# Designing a nanobody against a LysR-type helix-turn-helix protein

The target is an HTH LysR-type domain-containing protein from Alphaproteobacteria, possibly just one domain of it.

Target sequence: MARENVNDLLAFLAVARERSFTRAAAKVGVSQSALSHTIRQLEAKLGIRLLTRTTRAVSPTEAGQRLLDSIGPHFDEIETLSWPPRAGRRNSVRWL

Starting nanobody (VHH): EVQLVESGGGLVQAGGSLRLSCVASGINSSLEVAAWYRQPPGNERDWVATILLDLTYYADSVKGRFTVSRDNAKNTLYLQMNSLEPEDTATYYCWDLFLDIWGQGTLVTVSS

This is the structural model for those sequences.
């Protein structure tokens, strides 16, 4: 199981799907700043941007969309098994 | 356990070429979302290239000279480096997103 980056990927998925840091932070149960920091760390590791942030909107970049399409179905299965899991919100330290 | 192993480094003259390899041991599926980094002597680690499934991305300093690719059958990530310059001298590392691990690095020295 790829536990090392699960929180980073879930943070990205939440923002990419919600197209909103506010809504994604609410769904994940963390602050907007924590969510933003986590995603910037992921982008730094990849050397690329995964999200475009304009004054009007948040949306996936080309890379972000490709990653979303690849991992989204798998993370839906993980979230179903994890929420409200012993590991999900009780693993919220990974979200914080 | 699972390790990433880089190889293919060495001494090459400016204008030359090298191909680096990165192999993940102990796992059948990896390096689908992965990156090459390099650390010049006495400097910080710099991003070089990323492969994200069928997409590839490069730092401006290496565009047109370096090509990242993946051989799915061999579970191996490659970095083809052409038209090497002395500024390319560094230890090169591979990194896998899902495993979040680094290899031990392979040294490339480009002489003028």

The site is mostly helical, taking in target N5, L9, L42–L46 and E62–I71, plus a loop carrying G47 and I48. Numbering runs sequentially along each chain rather than following an antibody scheme.

Every structure and binding effect here is computed, not measured. Each candidate swaps binder residues in the best design so far and is compared with it.

## Candidate 1

Would the binder bind better or worse after S30→N + E32→D? Neither CDR1 residue steadily touches the target.

Result: Neither; predicted binding is similar. The replacements make no steady contact either, and the starting design stays.

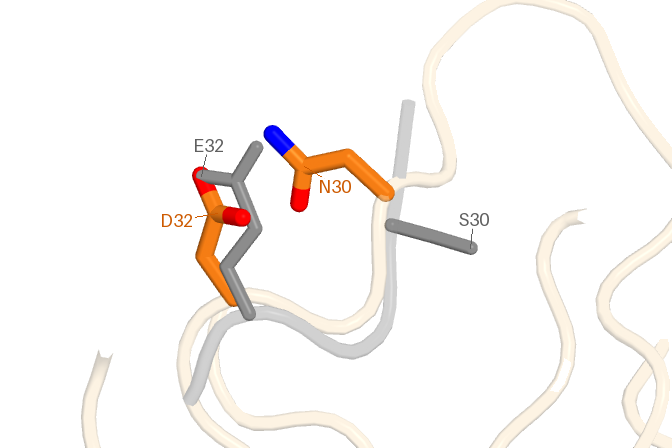
S30→N + E32→D, with no target residue near enough to draw; close-ups show old side chains in gray, new ones in orange and target residues in blue. Here and below, any dashes link polar atoms that lie close in one sampled model; the description keeps to bonds found in a majority of the models.

## Candidate 2

Could L52→M give a tighter hold? In CDR2, L52 rests against target A63, R66 and L67.

Result: No, a looser hold is predicted. Methionine reaches the same residues, so the contacts do not explain the loss. Leucine stays.

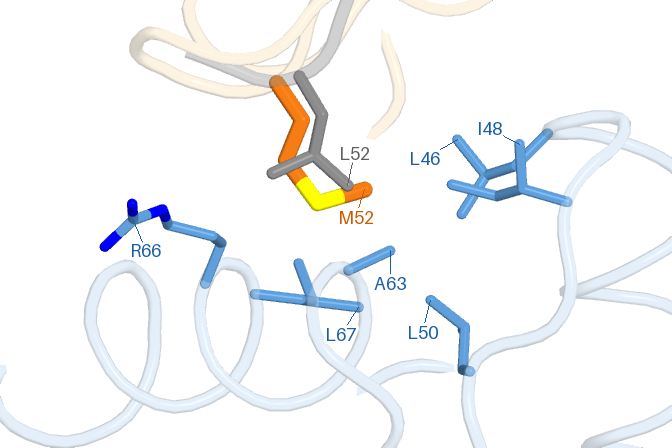
L52→M among target A63, R66 and L67.

## Candidate 3

Does binding survive L53→E + D100→W intact? CDR2's L53 touches target R66, while CDR3's D100 meets target N5 and forms a salt bridge with K45.

Result: No, it weakens in the prediction. E53 adds a hydrogen bond to target S70, and W100 lies against target N5, D8 and L42. Losing the salt bridge may outweigh these gains. Neither swap is kept.

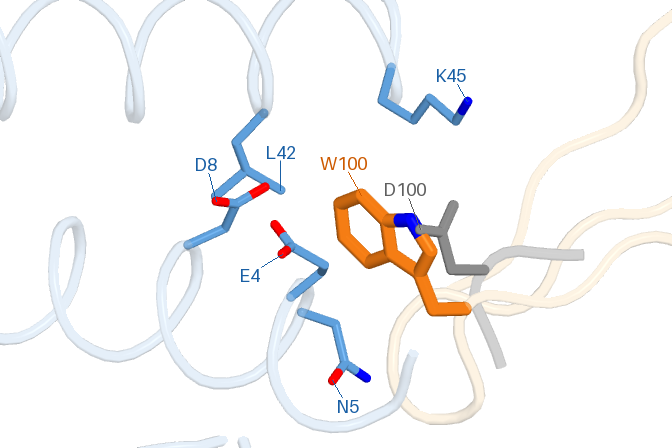
D100→W near target N5, D8, L42 and K45.

## Candidate 4

Does Y57→F + F98→Y hurt or help? CDR2's Y57 covers target I48 and A63; CDR3's F98 covers target L9 and I71.

Result: Neither, by prediction. F57 keeps the same partners, while Y98 trades target L9 for a hydrogen bond to S70. Retaining both rings may preserve the fit. The starting design stays.

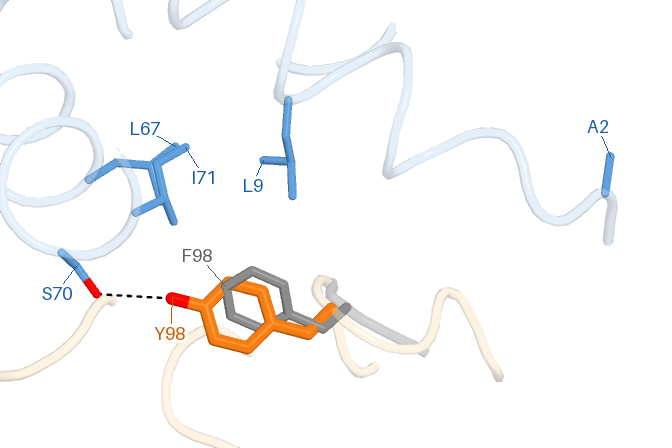
F98→Y beside target L9, S70 and I71.

## Candidate 5

Would binding be better or worse after L97→E? This CDR3 leucine touches target L9, and its backbone hydrogen-bonds to target N5.

Result: Worse, the prediction suggests. The binder shifts, losing that bond and some CDR2 packing. E97 sits near target D8, so repulsion between like charges is a likely cause. Leucine stays.

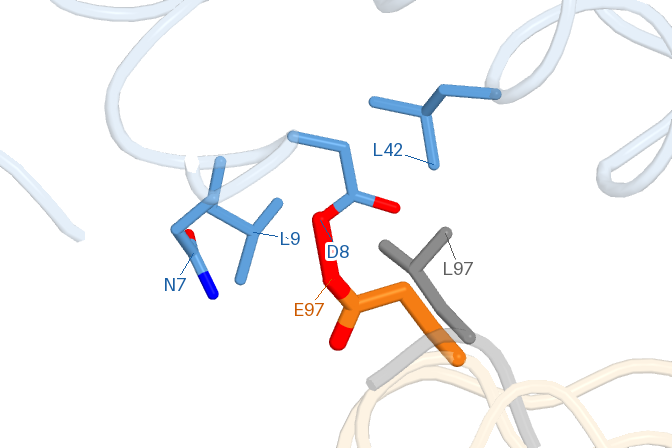
L97→E near target D8 and L9, with the old binder overlaid on the new pose.

## Candidate 6

Could D54→T + F98→M tighten the hold? CDR2's D54 forms a salt bridge with target R66, and F98 contacts target L9 and I71.

Result: No, the predicted hold is far looser. T54 offers R66 a hydrogen bond instead, and M98 keeps the ring's partners. A flexible chain may cover them less well, but either swap could be responsible. Both are dropped.

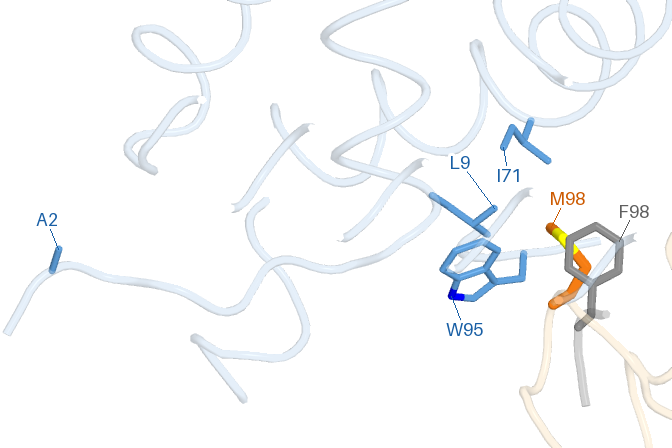
F98→M with target A2, L9 and I71.

## Candidate 7

Does binding survive L53→F intact? L53 leans on target R66.

Result: Yes, and it is predicted to improve. F53 spans target R66, L67 and S70, its broad ring probably covering more of the helix. This becomes the best design so far.

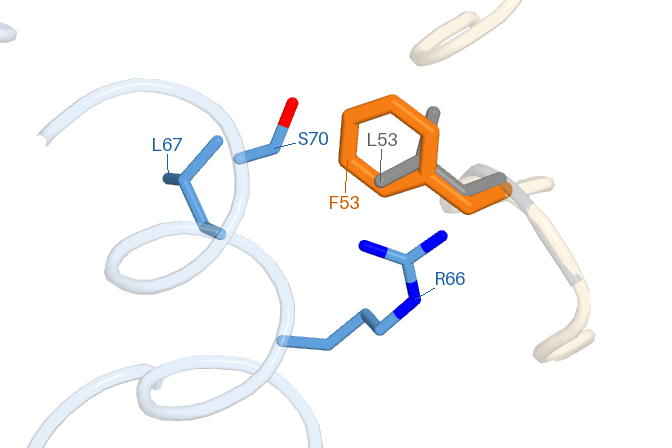
L53→F against target R66, L67 and S70.

## Candidate 8

Does F53→L + Y57→F hurt or help? F53 lies along target R66, L67 and S70, and Y57 against target I48 and A63.

Result: It hurts predicted binding. L53 loses target L67, while F57 keeps its partners. Since this undoes the previous gain, position 53 is the likelier cause. Both swaps are discarded.

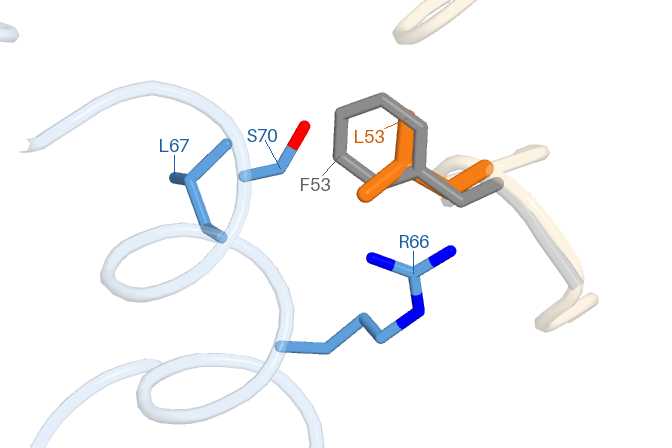
F53→L beside target R66, L67 and S70.

## Candidate 9

Would binding be better or worse after L55→F + Y57→H? CDR2's L55 touches target E62 and R66; Y57 touches target I48 and A63.

Result: Far worse, as modelled. F55 adds target A63, while H57 leaves it and hydrogen-bonds to the target's G47 backbone. Framework W47 loses target I48. The pair may disturb packing around the target loop, and neither is kept.

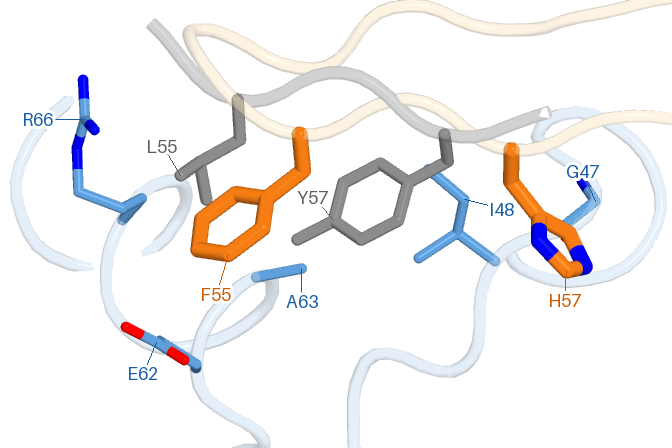
L55→F + Y57→H near target G47, I48, E62, A63 and R66.

## Candidate 10

Could L52→P + F53→Y give a tighter hold? L52 now contacts target A63 and R66, and F53 target R66, L67 and S70.

Result: No, a much looser hold is expected. Y53 keeps its partners and hydrogen-bonds to S70, but P52 retains only A63. Proline may distort CDR2, though its effect is not isolated. Both are dropped.

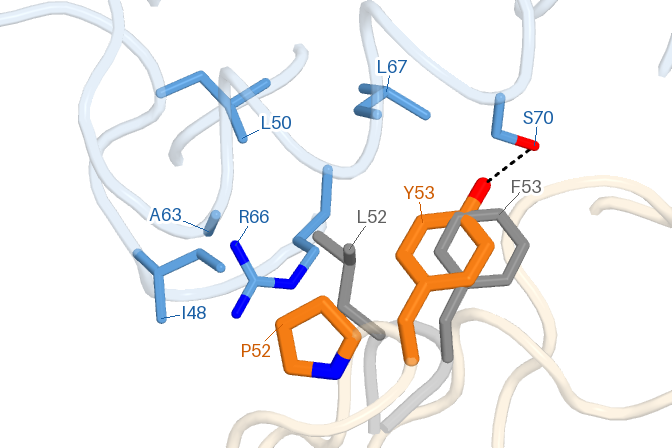
L52→P + F53→Y facing target A63, R66, L67 and S70.

## Candidate 11

Does binding survive L55→N intact? L55 sits against target E62 and R66.

Result: No, predicted binding weakens sharply. N55 hydrogen-bonds to R66 but leaves E62. F53 also loses target R66, and L97 and D100 lose target N5. Leucine probably suits the nonpolar stems of E62 and R66 better than an amide does, and it stays.

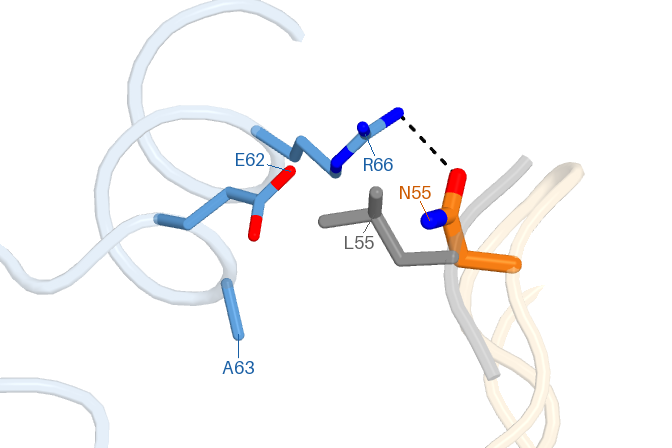
L55→N beside target E62, A63 and R66.

## Candidate 12

Does L52→I + Y57→M hurt or help? L52 meets target A63 and R66, while Y57 meets target I48 and A63.

Result: It hurts greatly in the prediction. The binder cannot be placed reliably, so there are no contacts to explain why. Neither swap is kept.

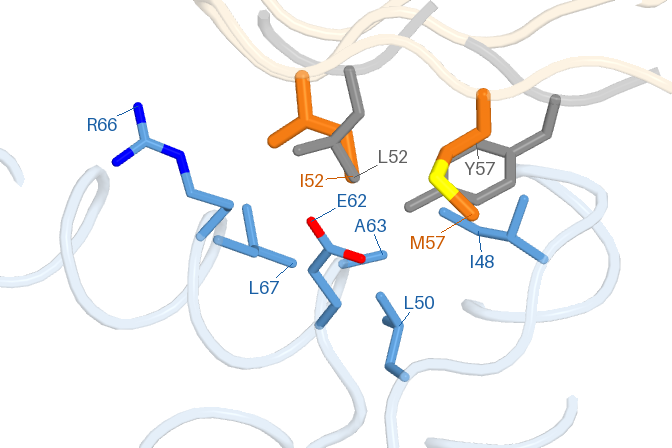
L52→I + Y57→M with target I48, A63 and R66.

## Candidate 13

Would binding be better or worse after D54→G + L97→F? D54 pairs with target R66, and L97's backbone hydrogen-bonds to target N5.

Result: Better, by prediction. F97 keeps that bond and nestles against target N5, L9, L42 and L46, plausibly filling a hydrophobic patch. G54 only grazes R66, but may let CDR2 settle: F53 gains a backbone hydrogen bond to target R66 and contact with I71, and Y57 hydrogen-bonds to target E62.

The gain comes despite losing the salt bridges from D54 and from D100 to target K45. Neither swap can be credited alone, and both enter the best design so far.

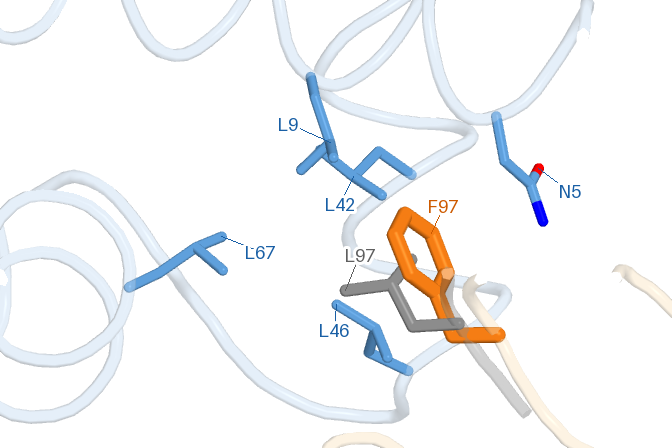
L97→F among target N5, L9, L42 and L46.

## Candidate 14

Could L52→V + L55→W tighten the hold? L52 now rests on target R66 and L67, and L55 on target E62 and R66.

Result: No, the computed hold is looser. V52 only brushes target I48 and L67, W55 loses target E62, and F53 leaves target R66. Valine may be too short, or tryptophan too bulky. Both leucines stay.

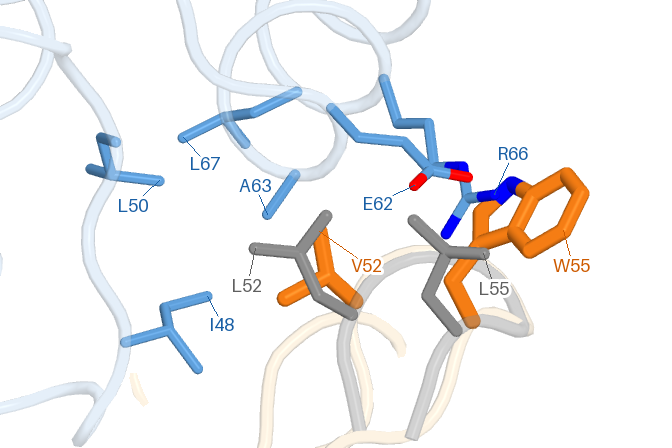
L52→V + L55→W near target I48, E62, R66 and L67.

## Candidate 15

Does binding survive G54→A + Y57→S intact? G54 hardly reaches target R66; Y57 covers target I48 and A63 and hydrogen-bonds to E62.

Result: No, it is predicted to weaken. A54 also just skims R66. S57 keeps I48 and bonds to the target's G47 backbone, but loses A63 and E62. The missing ring is a plausible cause, and both swaps are dropped.

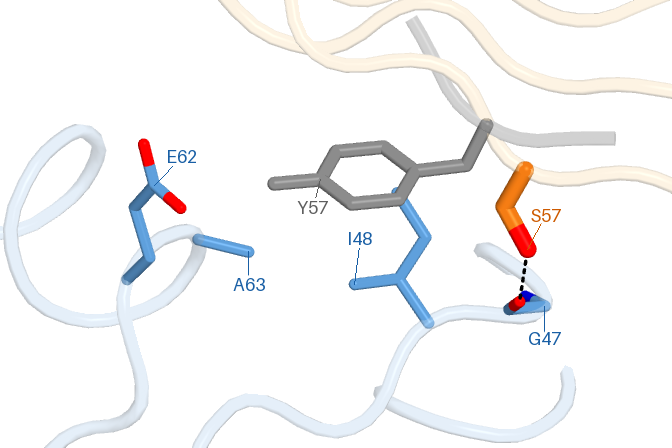
Y57→S beside target G47, I48, E62 and A63.

## Candidate 16

Does Y57→F + D100→E hurt or help? Y57 contacts target I48 and A63, with a hydrogen bond to E62. D100 touches target N5.

Result: It hurts predicted binding badly. F57 cannot make that hydrogen bond. E100 bonds to the backbone of target E4 and N5 but approaches E4's negative charge. Either the lost bond or repulsion could contribute, and neither swap is kept.

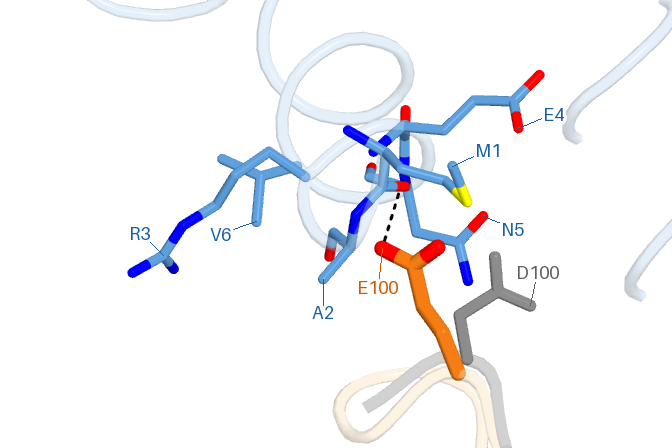
D100→E near target A2, E4 and N5.

## The best design overall

Candidate 13 carries L53→F + D54→G + L97→F. It is predicted to bind better than the start, with a confidently modelled interface.

Final sequence: EVQLVESGGGLVQAGGSLRLSCVASGINSSLEVAAWYRQPPGNERDWVATILFGLTYYADSVKGRFTVSRDNAKNTLYLQMNSLEPEDTATYYCWDFFLDIWGQGTLVTVSS

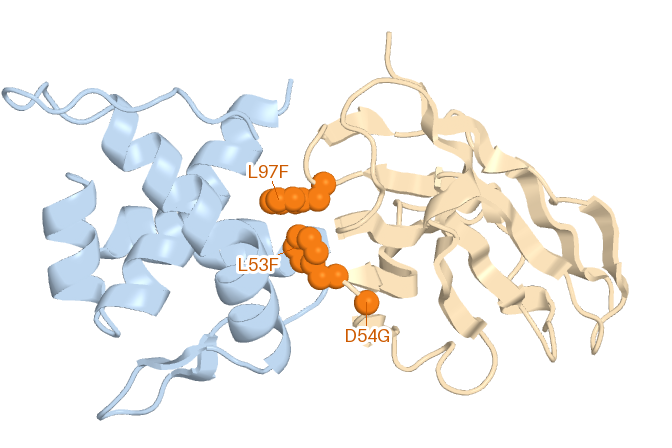
The final complex, with the target pale blue, the binder pale orange and the side chains that differ from the start as orange spheres.

## What this target wants

The predictions favor broad nonpolar packing. Binder F53 covers the target helix from R66 to I71, while F97 and F98 cover target L9, L42, L46 and I71. Leucine is favored at binder 52 and 55, beside target R66, and tyrosine at 57, bridging target I48, A63 and E62. Glycine at 54 works alongside F97, so a salt bridge there appears dispensable.

Binder Y37, W47 and T50 hydrogen-bond to the target's K45–L46 backbone, and W95 packs against those residues. These positions were never varied.

The predictions discourage a polar side chain at binder 55 and glutamate at 97, near target D8. With less certainty, because the swaps came in pairs, they also discourage replacing Y57 with a smaller or nonaromatic side chain, removing the ring at 98, or enlarging D100. An extra hydrogen bond alone is a poor guide to predicted binding.